# Reading an antibody interface on a DUF1150 family protein

The surface that this antibody Fv covered on its target, a DUF1150 family protein, combined short strands, two helical stretches and neighboring loops. It offered exposed backbone, hydrophobic side chains and polar groups.

Target sequence: MHTPFDFKDDGDRIVYVKTVDVADLPDEVRQQAGGRDHLYAVHNAAGEQLALVADRRMAFVLARQNDLSPVAVH

Starting Fv: VH: QVQLVQSGAEVKKPGASVKVSCKASGYNFTESGIHWVRQAPGQGLEWMGYIYFYNGVTKYAQNFQDRVTMTRDTSISTAYMELSRLRSDDTAVYYCARDPGDVIGVHILDYWGQGTTVTVSS VL: DIVMSQSPSSLSASVGDRVTITCKSSQSLRLPSQLGDFLAWYQQKPGKSPKLLIYWAKIRFSGVPDRFSGSGSGTDFTLTISSLQPEDFATYYCQQMRPPITFGQGTKLEIK

Backbone model:
Amino acid sequence: MHTPFDFKDDGDRIVYVKTVDVADLPDEVRQQAGGRDHLYAVHNAAGEQLALVADRRMAFVLARQNDLSPVAVH
Amino acid sequence: QVQLVQSGAEVKKPGASVKVSCKASGYNFTESGIHWVRQAPGQGLEWMGYIYFYNGVTKYAQNFQDRVTMTRDTSISTAYMELSRLRSDDTAVYYCARDPGDVIGVHILDYWGQGTTVTVSS
Amino acid sequence: DIVMSQSPSSLSASVGDRVTITCKSSQSLRLPSQLGDFLAWYQQKPGKSPKLLIYWAKIRFSGVPDRFSGSGSGTDFTLTISSLQPEDFATYYCQQMRPPITFGQGTKLEIK
């Protein structure tokens, strides 16, 4: 369950920005990648993917616009 | 610096076809798509479909599915929209617009061409 | 298809006024477990092509003056112009950002 304005635990607001190789993605998703080699996945601590974006900066912007704290991971 | 430049106005008879071009410049076109949107006189915006430059994959609005063809020529950074079996209610301004592809499965139209007026009359 | 309903269809206002335009979608533009609301706003002046103002419901596009702001979530969205300028008299469209893409029917903002 998603609760967009729960501020009881700041640890629940951390999201991870991870590089994803386009070659590893399903065909339907890969067709939308526009010739890119990699994308950036935003996921929460539970491992749920919240977005897939072309630009690391956009991943951080989207996370912050949703009151989340983005951290880059490998 | 992003520019989309469209071909000139067209006058057509019912039953004919029209092919509108859209030349892209000022950015890396392989990472983006081109959408086609039309606007009949005094009316709102109507989405027709898109094409990705990189692989030529298309998606068409259902009401244009059997009359529209979108193609591109990557060597000259140009997208095309062809509409067949024209009727008088196809009279409109046809726009191309860039989709930068920033988020997978989500589309914004950040830069638009100048529009191409197509008039269908007997 | 997701139907986008704008209101009002037209309004008259004076330079310096605060103006709000609403856009309502037939389905939520925010899916569970996904970031952002999939809503954009465009400005179109007579005889010109549309220009992107706002995307992701709230993010101003490059070069857009800060008097333009977007708000709302889910199914209900608002474009606000905080102090209307002479160049802001135009037609405004909302757009939901997933295919098949649909636009609101437009809101014409006229000089009073």

All structures and effects here are computational: a structure prediction, not an assay, decided each outcome. Binder residues carry H: for the heavy chain or L: for the light chain, and target residues have no prefix. Numbering is sequential along each chain and follows no antibody scheme. Each mutant was built on the best design so far, called the working design, and compared with it.

## The CDR1 loops

The H:T30Q mutant was scored against the starting design, and its predicted binding was judged equivalent. H:T30, in CDR-H1, only grazed the target's loop at G34 and G35, and the longer glutamine did the same. The mutation was not kept.

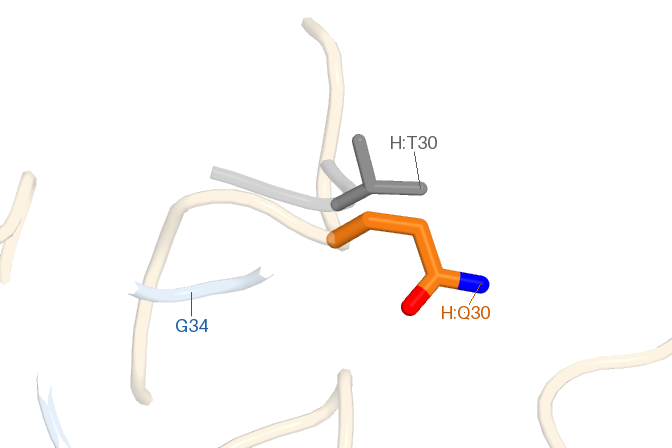
H:T30Q near target G34, with the old side chain in gray, the new one in orange and the target in blue. Only one of the repeated predictions is pictured each time, with dashes for its possible hydrogen bonds; the discussion ignores those that don't recur across predictions.

My read on L:R30T, from the prediction, was a probable gain in affinity. The CDR-L1 arginine had hydrogen-bonded to N66, whereas threonine made no lasting contact with the target. Losing a bond does not explain a gain, so the cause remained unclear. This mutant became the working design.

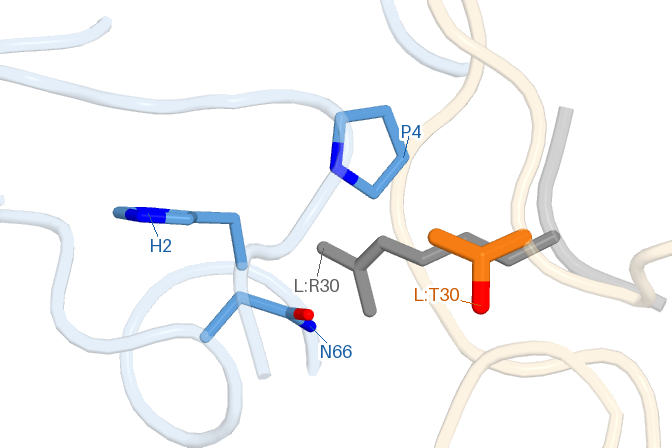
L:R30T with target residues H2, P4 and N66.

The model suggested that H:T30L+H:G33A enhanced recognition of the target. Leucine brushed G34 and G35 as threonine had, and neither residue at H:33 held a contact. Alanine restricts the backbone more than glycine and may have steadied CDR-H1, but neither mutation was tested alone. Both were carried forward.

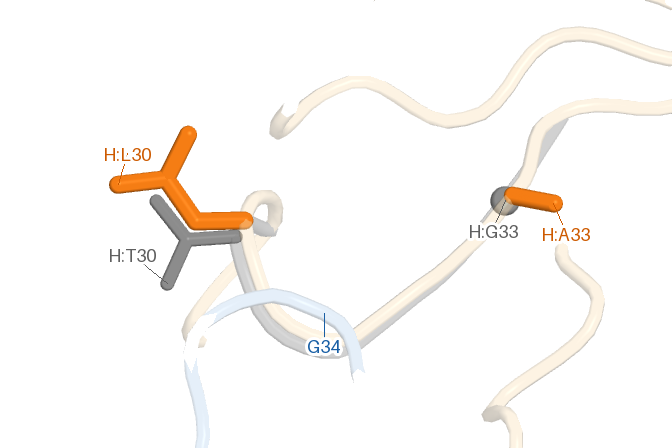
H:T30L+H:G33A near target G34.

## Around target Q32 and the adjoining loop

On evaluation, H:Y52T+H:I104W was predicted to bind far more weakly than the working design. H:Y52 in CDR-H2 had rested against Q32. H:I104 in CDR-H3 had nestled among Q32, L39 and L52, with a hydrogen bond between its backbone and that of L52.

The mutant could not be placed reliably on the target, so its contacts were unknown. Tryptophan may have been too bulky for the isoleucine's niche, or threonine too short to replace the ring. The pair was dropped.

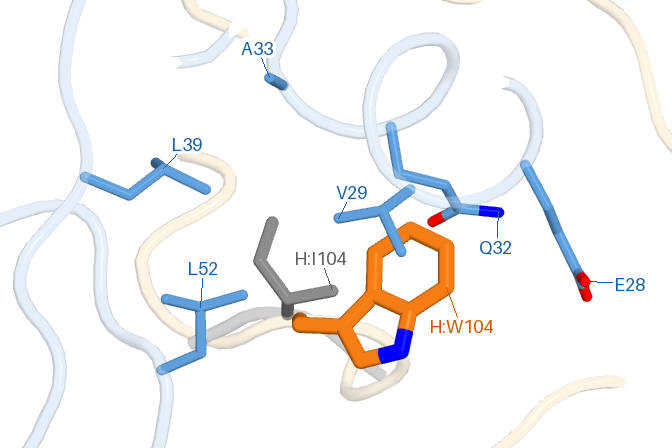
H:I104W among target residues including V29, Q32, L39 and L52.

Here H:E31F+L:S33G sharply lowered predicted binding. H:E31 had lain against R36 and hydrogen-bonded to it through its own backbone. Phenylalanine preserved both interactions and also reached G35. In CDR-L1, glycine skimmed Q49 and L50 just as serine had.

These contacts did not account for the loss. Removing a negative charge beside R36 or loosening CDR-L1 could have contributed. Neither mutation was kept.

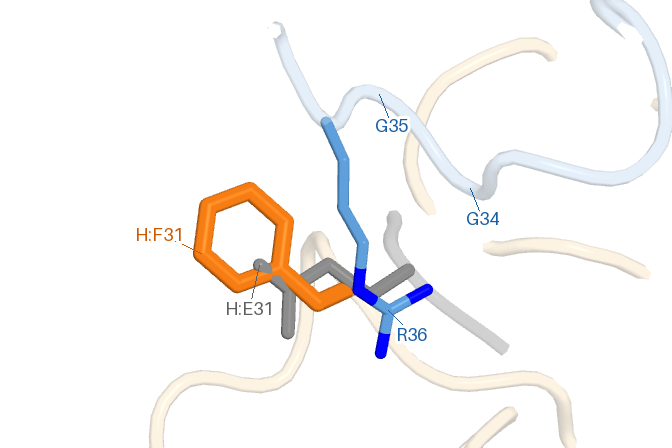
H:E31F beside target G34, G35 and R36.

## The light chain and the helix around target L62

The H:L30H+L:K58Y mutant was compared with the working design, and its modelled binding was judged worse. Histidine, like leucine, stayed at the fringe of G34 and G35. L:K58 in CDR-L2 had leaned on Q65, which tyrosine hardly reached. A flexible lysine may have followed the helix surface better than a rigid ring, although the histidine could also have mattered. Both mutations were set aside.

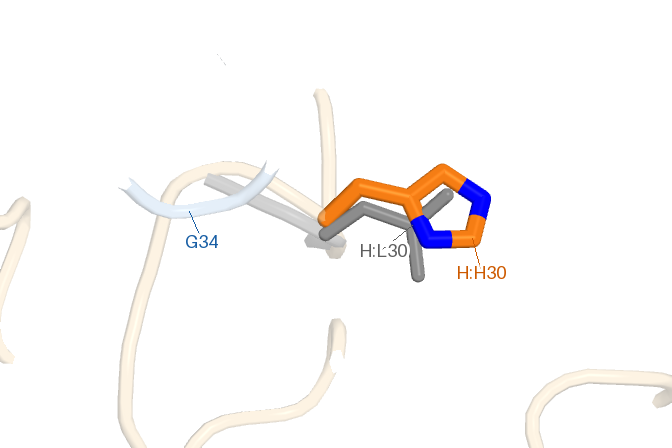
H:L30H near target G34.

I read the prediction for L:L35S as a probable large loss in affinity. This CDR-L1 leucine had fitted against L50, A51, L62, A63 and N66, bridging strand and helix while its backbone paired with that of L50. Serine made only a backbone hydrogen bond to N66, and L:Y55 also lost its contact with M58.

Because the mutation stood alone, the lesson was fairly direct: a small polar side chain apparently could not fill this largely hydrophobic site. The leucine stayed.

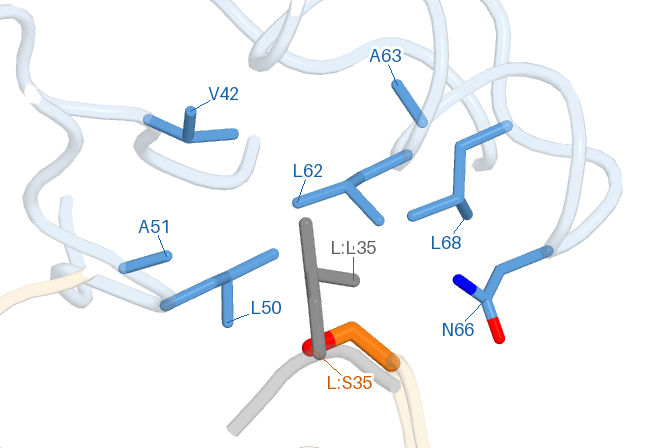
L:L35S with target residues including L50, A51, L62, A63 and N66.

## CDR-H2 and the target's strand edge

The model indicated that H:N55S+L:S33N improved recognition. Serine at H:55 retained the hydrogen bond to the backbone of Q31 and also settled against that residue, while nearby H:Y52 gained a hydrogen bond to Q32. Asparagine at L:33 still only grazed Q49 and L50.

The shorter serine may have let CDR-H2 sit closer, though the credit could not be divided. Both mutations entered the working design.

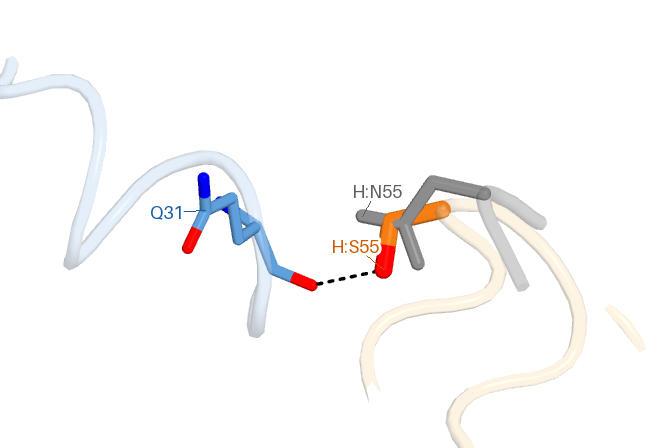
H:N55S beside target Q31.

When evaluated, H:Y52V+H:V57T was expected to bind more weakly than the working design. Valine at H:52 gave up the tyrosine's packing and hydrogen bond with Q32, leaving a faint touch on Q31. Threonine at H:57 met Q31 more loosely than valine had. CDR-H2 seemed to have lost part of its grip on this helix, and the pair was discarded.

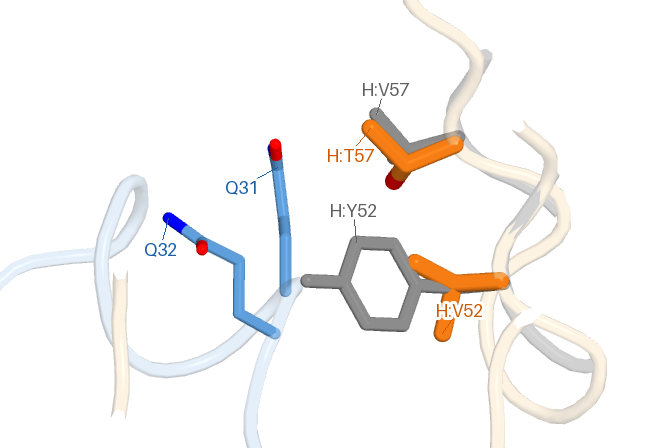
H:Y52V+H:V57T with target Q31 and Q32.

Here H:S55T+H:D102F+H:V103I greatly reduced computed binding. Threonine stayed against Q31 but lost the hydrogen bond to its backbone. In CDR-H3, phenylalanine kept the backbone pairing with A54 and added contact with M58, while isoleucine lay on V53 as valine had.

The lost bond, the lost charge or crowding from larger side chains might have outweighed the added hydrophobic contact. None of these mutations was retained.

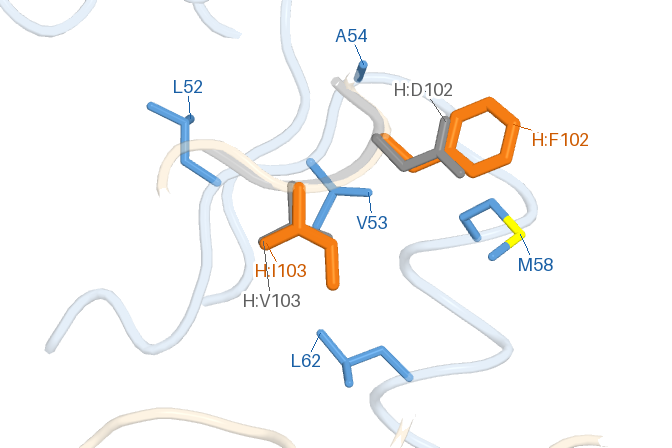
H:D102F+H:V103I with target L52, V53, A54, M58 and L62.

## The polar rim at target R36, E48 and N66

The H:E31L+L:N33K mutant was scored against the working design, and its predicted binding was judged far worse. By this stage H:E31 formed a salt bridge with R36. Leucine offered packing and a backbone hydrogen bond there, but no charge. Lysine at L:33 gained packing and a salt bridge with E48.

Both mutants that removed H:E31 thus fared badly, which suggested that its charge mattered, although each also altered L:33. The working design was unchanged.

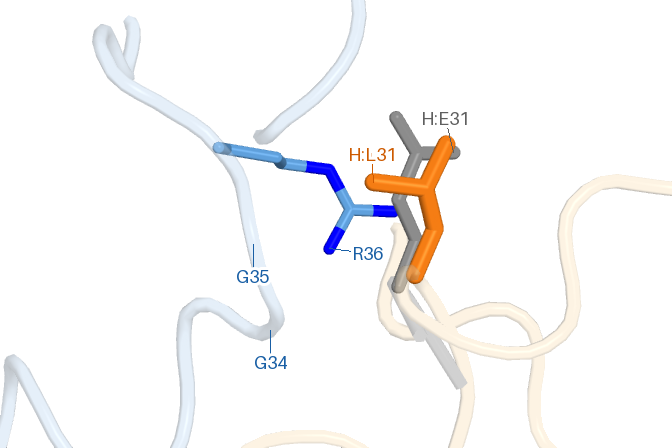
H:E31L beside target G34, G35 and R36.

My reading of the model for H:I108T+L:T30R+L:P99S was a probable gain in affinity. The restored arginine at L:30 again hydrogen-bonded to N66. H:108 in CDR-H3 and L:99 in CDR-L3 had no persistent target contact before or after.

Removing this same arginine had helped earlier, so its bond was not a sufficient explanation. The other mutations may have acted indirectly through loop shape, or the arginine's value may have depended on its surroundings. All three were carried forward.

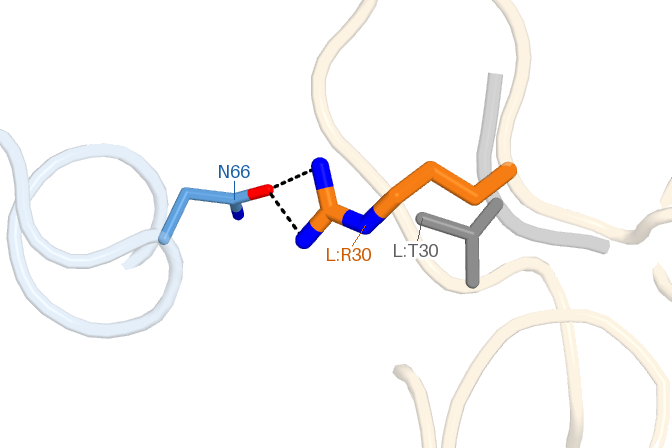
L:T30R beside target N66.

The model suggested that H:L30T+L:N33S strongly hindered recognition. Both mutations restored starting residues. H:30 brushed G34 either way, but L:N33 had by now come to rest against E48 and hydrogen-bond to it, whereas serine only skimmed E48, Q49 and L50. That pointed to the asparagine's longer polar reach without isolating it. Neither reversion was kept.

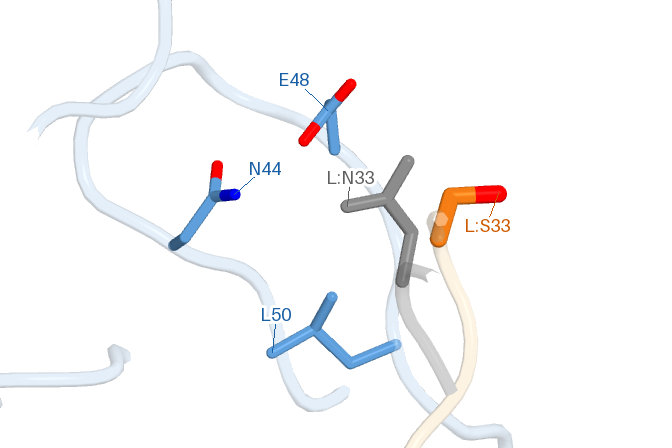
L:N33S with target N44, E48 and L50.

## The target's glycine loop and the surface at M58

On evaluation, H:P100T was predicted to bind less strongly than the working design. The backbone of this CDR-H3 proline had hydrogen-bonded to R36, while threonine held no stable contact. Across the interface, L:L35 exchanged contact with A51 for L68. Proline's rigidity had probably helped orient the backbone toward R36, and the proline was retained.

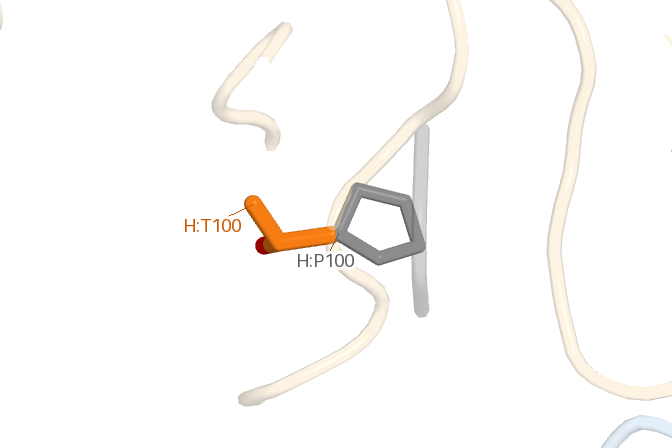
Close-up of H:P100T, with no target residue near enough to be drawn.

Here H:Y54N+L:Y55I lowered predicted binding. H:Y54 had covered G34 and G35, but asparagine reached only G34. The framework residue L:Y55 had lain against M58, a contact that isoleucine did not maintain, and L:L35 slipped away from A51. Either ring may have supplied reach that its smaller replacement lacked, so both tyrosines stayed.

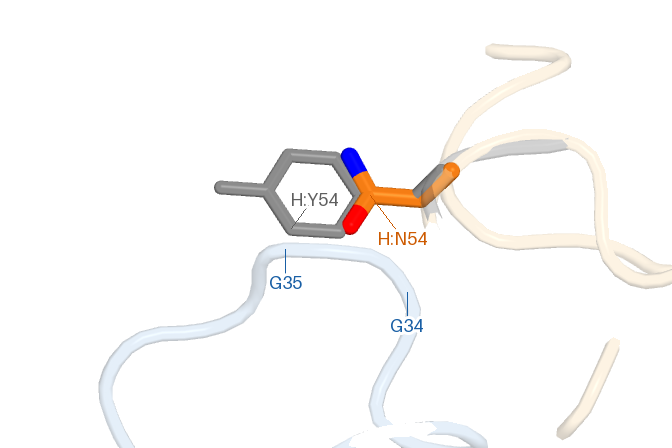
H:Y54N beside target G34 and G35.

## The whole interface

The best design was the one produced by H:I108T+L:T30R+L:P99S. With L:R30 restored, it differed from the start by H:T30L+H:G33A+H:N55S+H:I108T+L:S33N+L:P99S. Its predicted binding was far better than that of the starting design, and its interface was modelled with confidence.

Final Fv: VH: QVQLVQSGAEVKKPGASVKVSCKASGYNFLESAIHWVRQAPGQGLEWMGYIYFYSGVTKYAQNFQDRVTMTRDTSISTAYMELSRLRSDDTAVYYCARDPGDVIGVHTLDYWGQGTTVTVSS VL: DIVMSQSPSSLSASVGDRVTITCKSSQSLRLPNQLGDFLAWYQQKPGKSPKLLIYWAKIRFSGVPDRFSGSGSGTDFTLTISSLQPEDFATYYCQQMRSPITFGQGTKLEIK

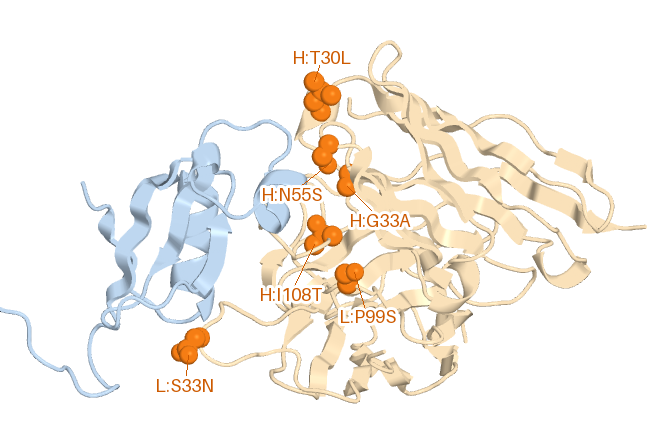
The final complex, with the target in pale blue, the binder in pale orange and side chains that differ from the start as orange spheres.

The predictions favored aliphatic anchors with backbone pairing to the target's strand: leucine at L:35 against L50 and L62, and isoleucine at H:104 against L39 and L52. They also favored proline at H:100, whose backbone bonded to R36. Single mutations supported L:L35 and H:P100, while the evidence for H:I104 came from a paired change.

Around these anchors, combined mutations pointed to an acidic H:31 facing R36, a small hydrogen-bonding serine at H:55 beside Q31, and asparagine at L:33 reaching E48. Tyrosines were preferred at H:52, H:54 and L:55, covering Q32, the glycine loop and M58 respectively. L:30 showed no consistent preference, and some retained mutations made no steady contact with the target.

The predictions argued against a small polar residue at L:35 and, less directly, against shrinking those tyrosines, neutralizing H:31 or enlarging H:102 through H:104. New contacts were no guarantee of better predicted binding when established ones were lost alongside them.